# Tuning a minibinder against Rpo11

The target was DNA-directed RNA polymerase subunit Rpo11.

Target sequence: MKLTVVEETKTKMVFSIEGETHTFCNLLKEEIRNVKGVEISVYKIDHPLVGVPKFQVETKGVEPRKAVKEALKSIQKMSKDFAKQAAKL

Starting binder: SQELIFQELAEDFMDFLKENLPSDAILSSDEALKVIEEFVKTKKAQKKIKKLTKKAYKKFKKYFLIFLIMWYSPEIKKFEDSLVNN

Nothing was measured: all structures and outcomes here are computational predictions.

## Helix 5 and the target's N-terminal region

The first mutant of the binder was F79→Y/E80→N. F79 lay among target M1, L3, F15, I17, L28 and L72, and E80 hydrogen-bonded to target Q76. What the pair produced was weaker predicted binding, so the start remained the running best. The mutant could not be placed reliably, perhaps because a hydroxyl is costly to bury among nonpolar residues.

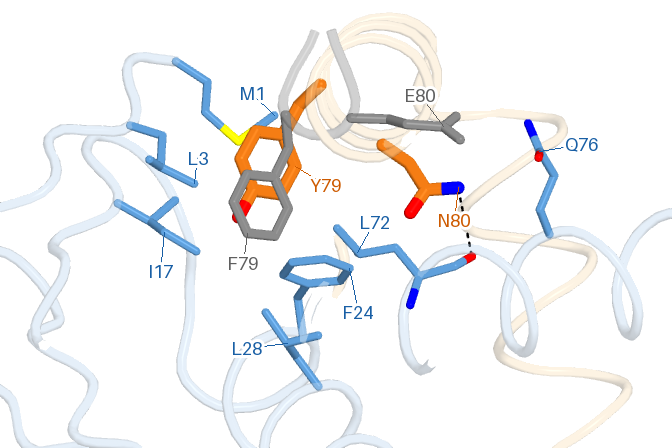
F79→Y/E80→N near target L3, I17, L72 and Q76, with old side chains gray, new ones orange and target residues blue. Here and below, any dashes link polar atoms that lie close in one sampled model; the text follows the consensus of the predictions, so the two can differ.

## Around target F82 and T23

M14→A/F67→N changed two residues that touched target F82, along with A86 and A83 respectively. With the running best as the baseline, it lowered predicted affinity. No dependable complex emerged; both mutations removed nonpolar surface that probably covered F82.

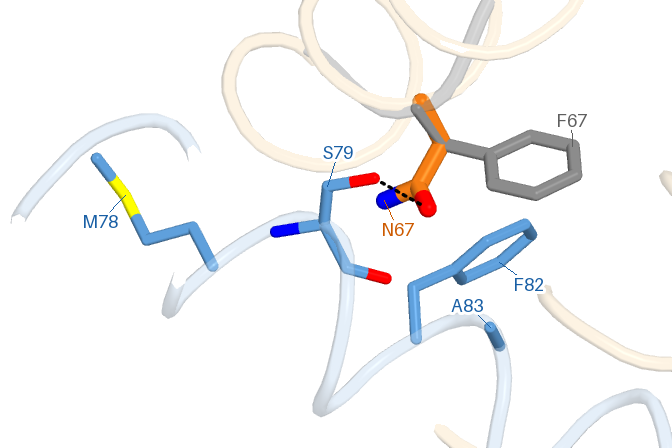
F67→N beside target S79, F82 and A83.

D30→L replaced an aspartate hydrogen-bonded to target T21 and T23. The modelled outcome was a less stable complex. Its geometry was uncertain, but a leucine side chain cannot make those bonds, which likely mattered.

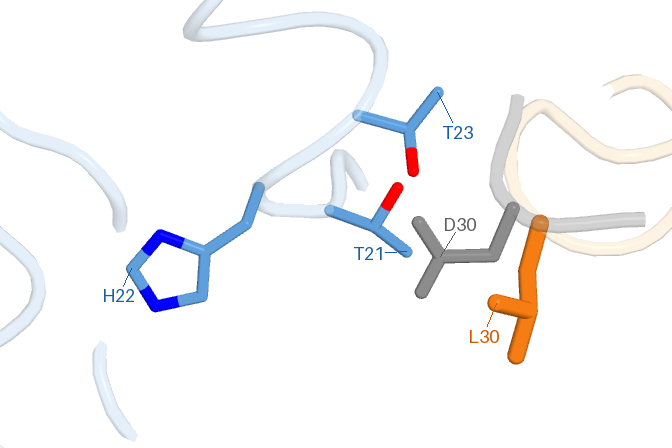
D30→L beside target T21, H22 and T23.

A10→E/F67→Y altered two residues resting against target F82. The predicted result was weaker binding. Without a trustworthy pose, one can only suspect that glutamate fitted poorly beside the target's ring.

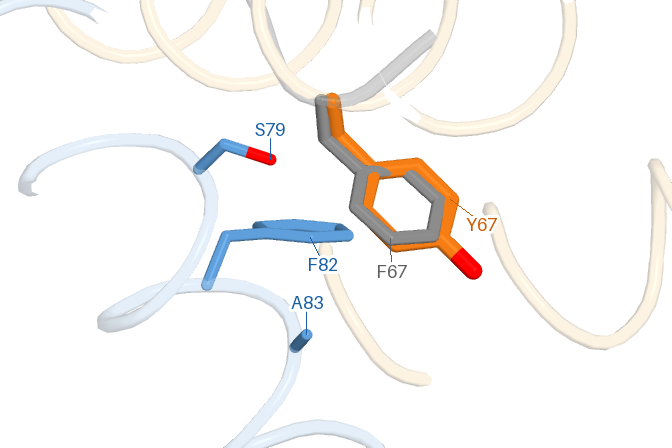
F67→Y beside target S79, F82 and A83.

D30→R/I76→V exchanged the partner of target T21 and T23 and shortened an isoleucine touching target F24. Relative to the running best, computed affinity fell. The binder's placement was unresolved; arginine, a long hydrogen-bond donor, may have been a poor substitute for a short acceptor.

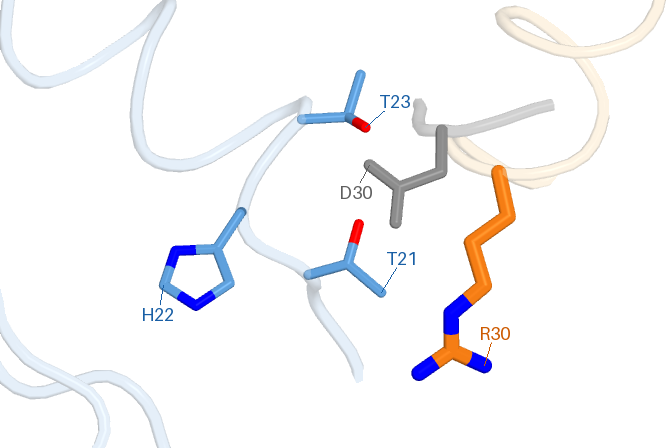
D30→R beside target T21, H22 and T23.

## Along the target's helices

In E11→K/I69→L, the original residues touched target L89 and F24 respectively. The predicted outcome was a far more stable complex, and this mutant became the running best. K11 still lay against L89, while L69 only grazed target F24 and L27. Binder Q7 gained a hydrogen bond to target Q85, and binder A10 and L33 reached target A86 and T23, though some other contacts lapsed. Lysine may have helped seat helix 1, but neither mutation was tested alone.

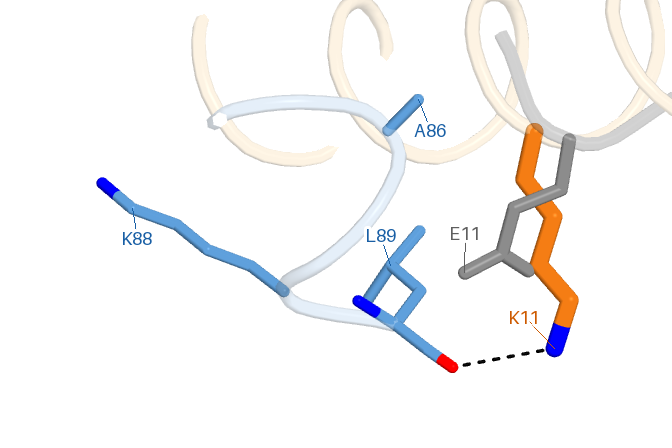
E11→K beside target A86, K88 and L89.

L83→T changed a leucine nestled against target L3, V68 and K69, its backbone hydrogen-bonded to target R65. What it produced was much weaker predicted binding. No reliable pose remained, suggesting that small, polar threonine could not replace this hydrophobic anchor.

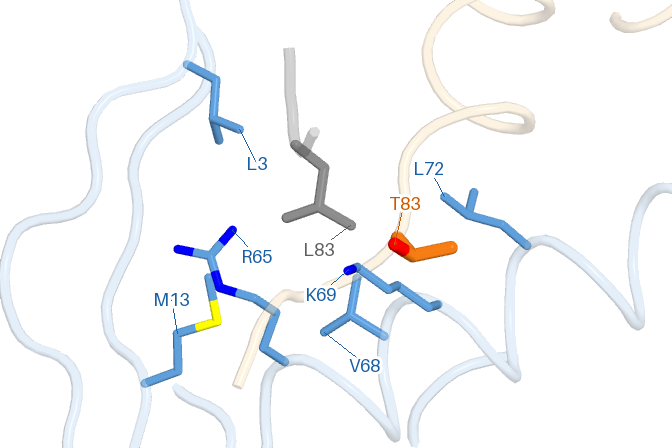
L83→T, laid onto the earlier design's pose, near target L3, R65, V68 and K69.

K11→L/I66→Q replaced the lysine on target L89 and an isoleucine amid target L27, I75, M78 and S79. Against the running best, it sharply lowered predicted affinity. New contacts could not be assigned. A buried amide, the loss of lysine, or both could have been responsible.

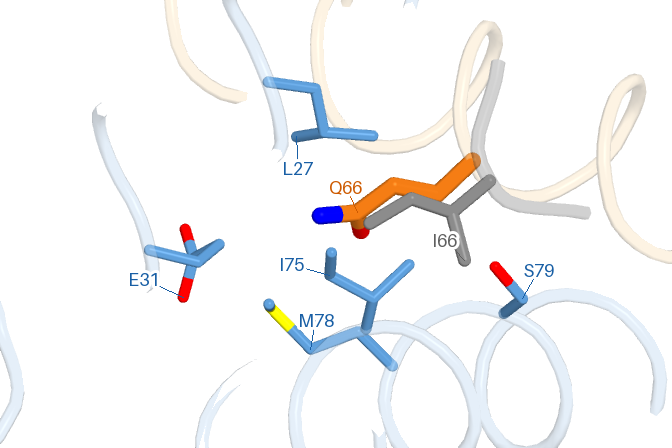
I66→Q among target L27, I75, M78 and S79.

F64→A/I66→A trimmed a phenylalanine on target F82 and that same isoleucine. The outcome was a stabilized complex in the prediction, and both mutations were carried forward. A64 still touched F82, A66 kept target M78 and S79, and binder F60 now met F82 too. Smaller side chains possibly let helix 4 settle more comfortably.

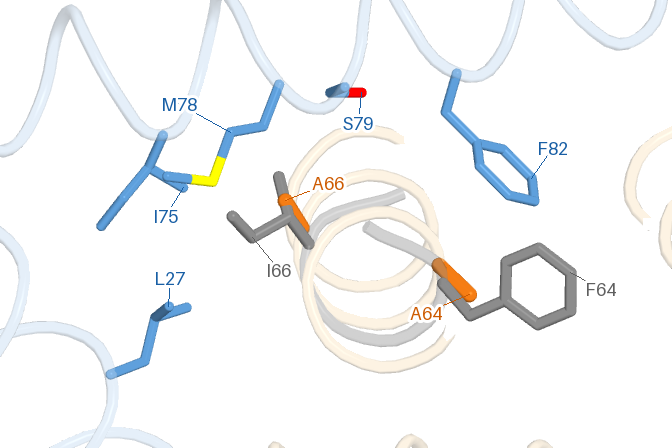
F64→A/I66→A near target L27, M78, S79 and F82.

## The polar patch and its neighbours

S29→H/N86→V altered two hydrogen-bonding residues. S29 touched target T23 and F24 and bonded to the F24 backbone; N86 bonded to the backbone of target L3 and, through its own backbone, to target R65. The pair gave far weaker predicted binding. H29 kept the packing but bonded to target E20 instead, and V86 made no lasting contact. Losing the bonds to the target's backbone was a plausible cause.

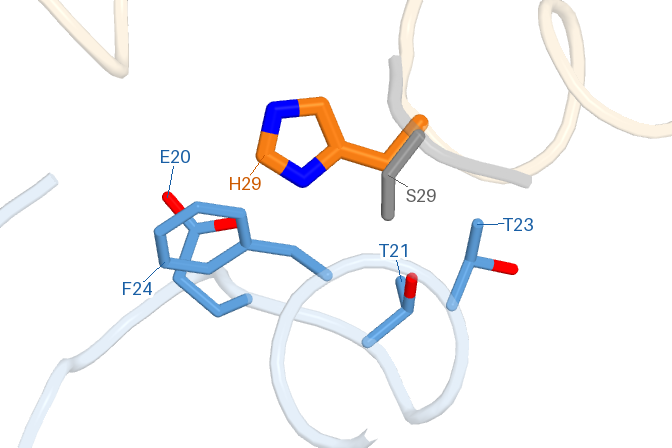
S29→H beside target E20, T23 and F24.

D30→N/K62→Y changed the partner of target T21 and T23, plus a lysine that touched target L27 and M78 and formed salt bridges with target E30 and E31. Predicted affinity stayed near that of the running best, which was retained. N30 preserved the hydrogen bonds, while Y62 kept the packing and hydrogen-bonded to E31. Neither charge therefore seemed essential.

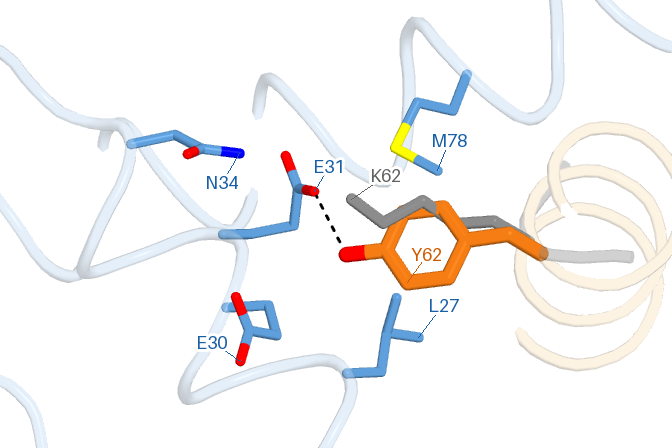
K62→Y near target L27, E30, E31 and M78.

A10→K/L65→F enlarged an alanine facing target F82 and A86 and a leucine facing target T23 and L27. The computed outcome was a destabilized complex. F65 kept the same partners, and K10 touched target F82 and Q85, bonding to the F82 backbone. However, binder F6, Q7 and E8 lost their packing against target Q85, K88 and L89, as though lysine had nudged helix 1 away.

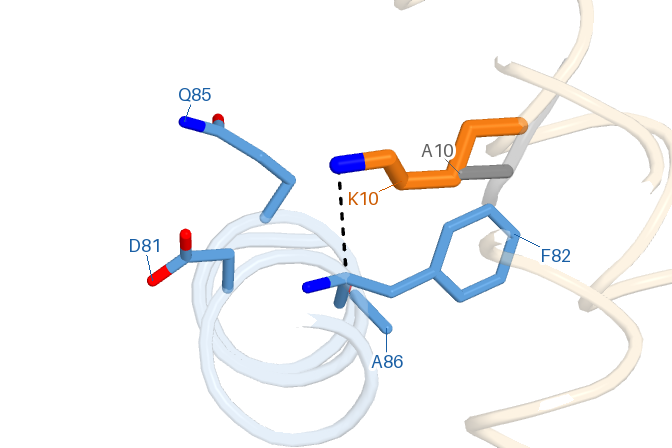
A10→K beside target F82, Q85 and A86.

D30→L/S82→F replaced the aspartate bonded to target T21 and T23 and a serine touching target L3. What this produced was weaker modelled binding. The new phenylalanine reached target V5 as well as L3, but L30 merely brushed the threonines, and binder S29 lost its bond to the backbone of target F24. As with D30→L alone, missing hydrogen bonds were the likely cost.

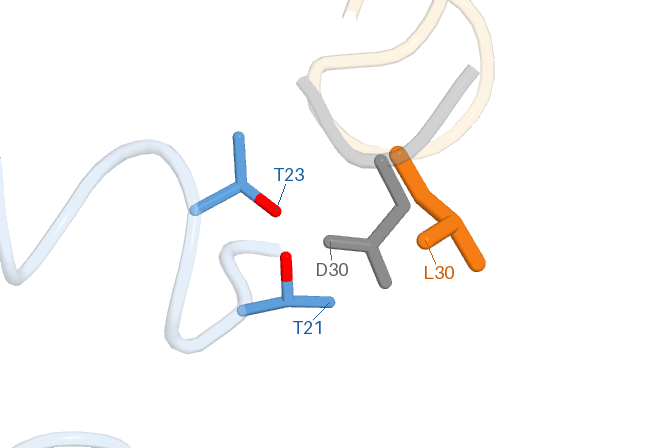
D30→L beside target T21 and T23.

## The target's C-terminal helix

F13→Y added a hydroxyl to a ring lying against target F82. Compared with the running best, it lowered predicted affinity. Y13 still touched F82; elsewhere, binder L65 lost target L27 and binder F79 gained target F24. These contacts did not clearly explain the decline.

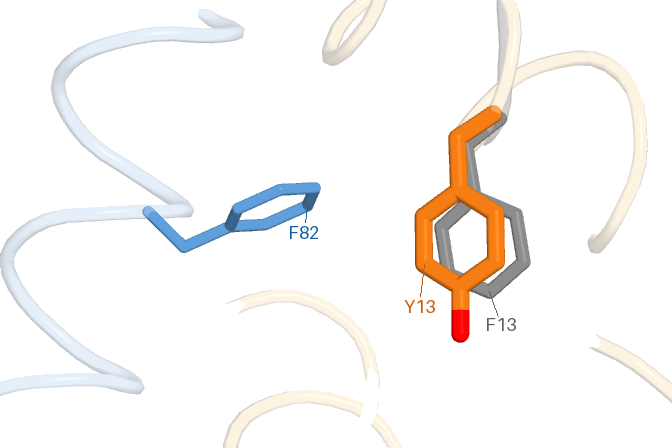
F13→Y beside target F82.

E80→I replaced a glutamate hydrogen-bonded to target Q76. The predicted outcome was a more stable complex, making this the running best. I80 packed against target L72 and Q76, and binder I76 gained target M1 and E20, although binder M14 lost target F82 and A83. Nonpolar packing here was apparently worth more than the hydrogen bond, for which water could compete.

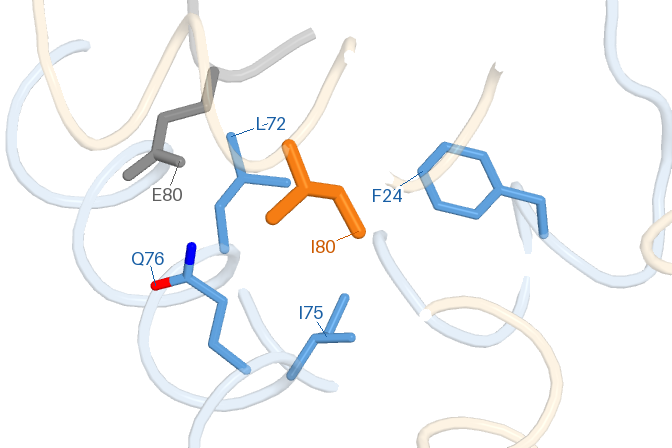
E80→I near target L72, I75 and Q76.

F67→Y/E75→D changed the ring on target F82 and A83 and a glutamate that skimmed target M1. The result was essentially unaltered predicted binding, and the pair was not kept. Both new residues had the same contacts as before. This tolerance of Y67 pointed to A10→E as the likelier problem in the earlier pairing, though the background differed.

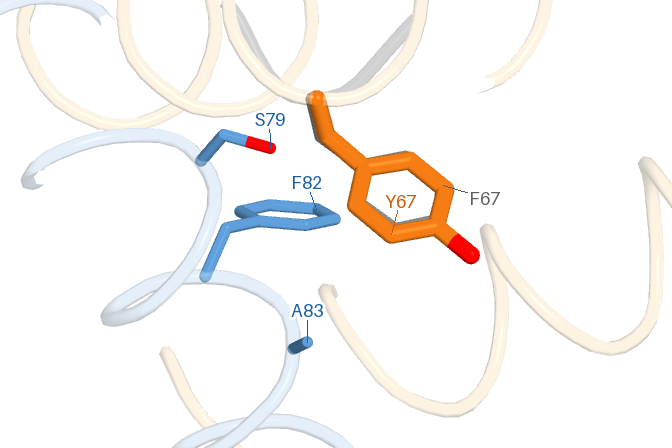
F67→Y beside target S79, F82 and A83.

F60→L/M70→E replaced residues touching target F82 and S79 respectively. Computed affinity remained about at baseline, so the running best stood. L60 hardly reached F82, while E70 stayed against S79 and hydrogen-bonded to it. A loss and a gain may have cancelled, or both may have been minor.

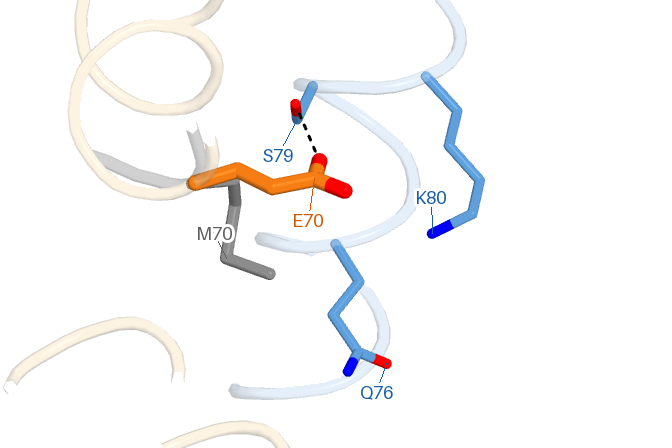
M70→E beside target Q76, S79 and K80.

F67→Y/W71→N altered the ring on target F82 and A83 and a tryptophan in glancing contact with target S79. The modelled outcome was a complex of about equal stability, and neither mutation was kept. Y67 retained its packing and N71 hydrogen-bonded to S79, again suggesting that a bond to this serine added little.

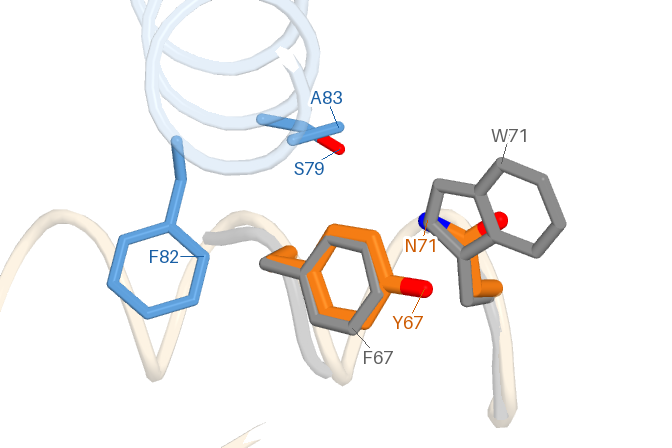
F67→Y/W71→N beside target S79, F82 and A83.

## The whole interface

The best design overall carried E11→K/F64→A/I66→A/I69→L/E80→I and was predicted to bind far better than the start.

Final binder: SQELIFQELAKDFMDFLKENLPSDAILSSDEALKVIEEFVKTKKAQKKIKKLTKKAYKKFKKYALAFLLMWYSPEIKKFIDSLVNN

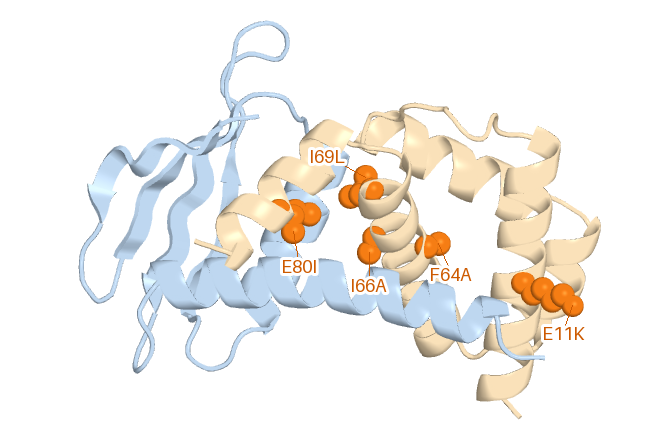
The final complex, with the target pale blue, the binder pale orange and side chains that differ from the start as orange spheres.

The predictions favored a largely nonpolar surface around target F82, with a small residue at binder position 10, phenylalanine at 13 and an aromatic ring at 67. Alanines at 64 and 66 were favored as a pair, as were K11 and L69. On helix 5, they favored hydrophobic F79, I80 and L83 over the region around target L3 and L72. Near target T21 and T23, they preferred short hydrogen-bonding side chains: serine at binder position 29 and aspartate or asparagine at 30. Binder positions 60, 62, 70, 71 and 75 tolerated the substitutions tried.

The clearest things to avoid in the binder were leucine at 30, tyrosine at 13 and especially threonine at 83. Evidence from paired mutations, which is less certain, also argued against long charged residues at 10, bulky ones at 29 and added polarity at 66 or 79.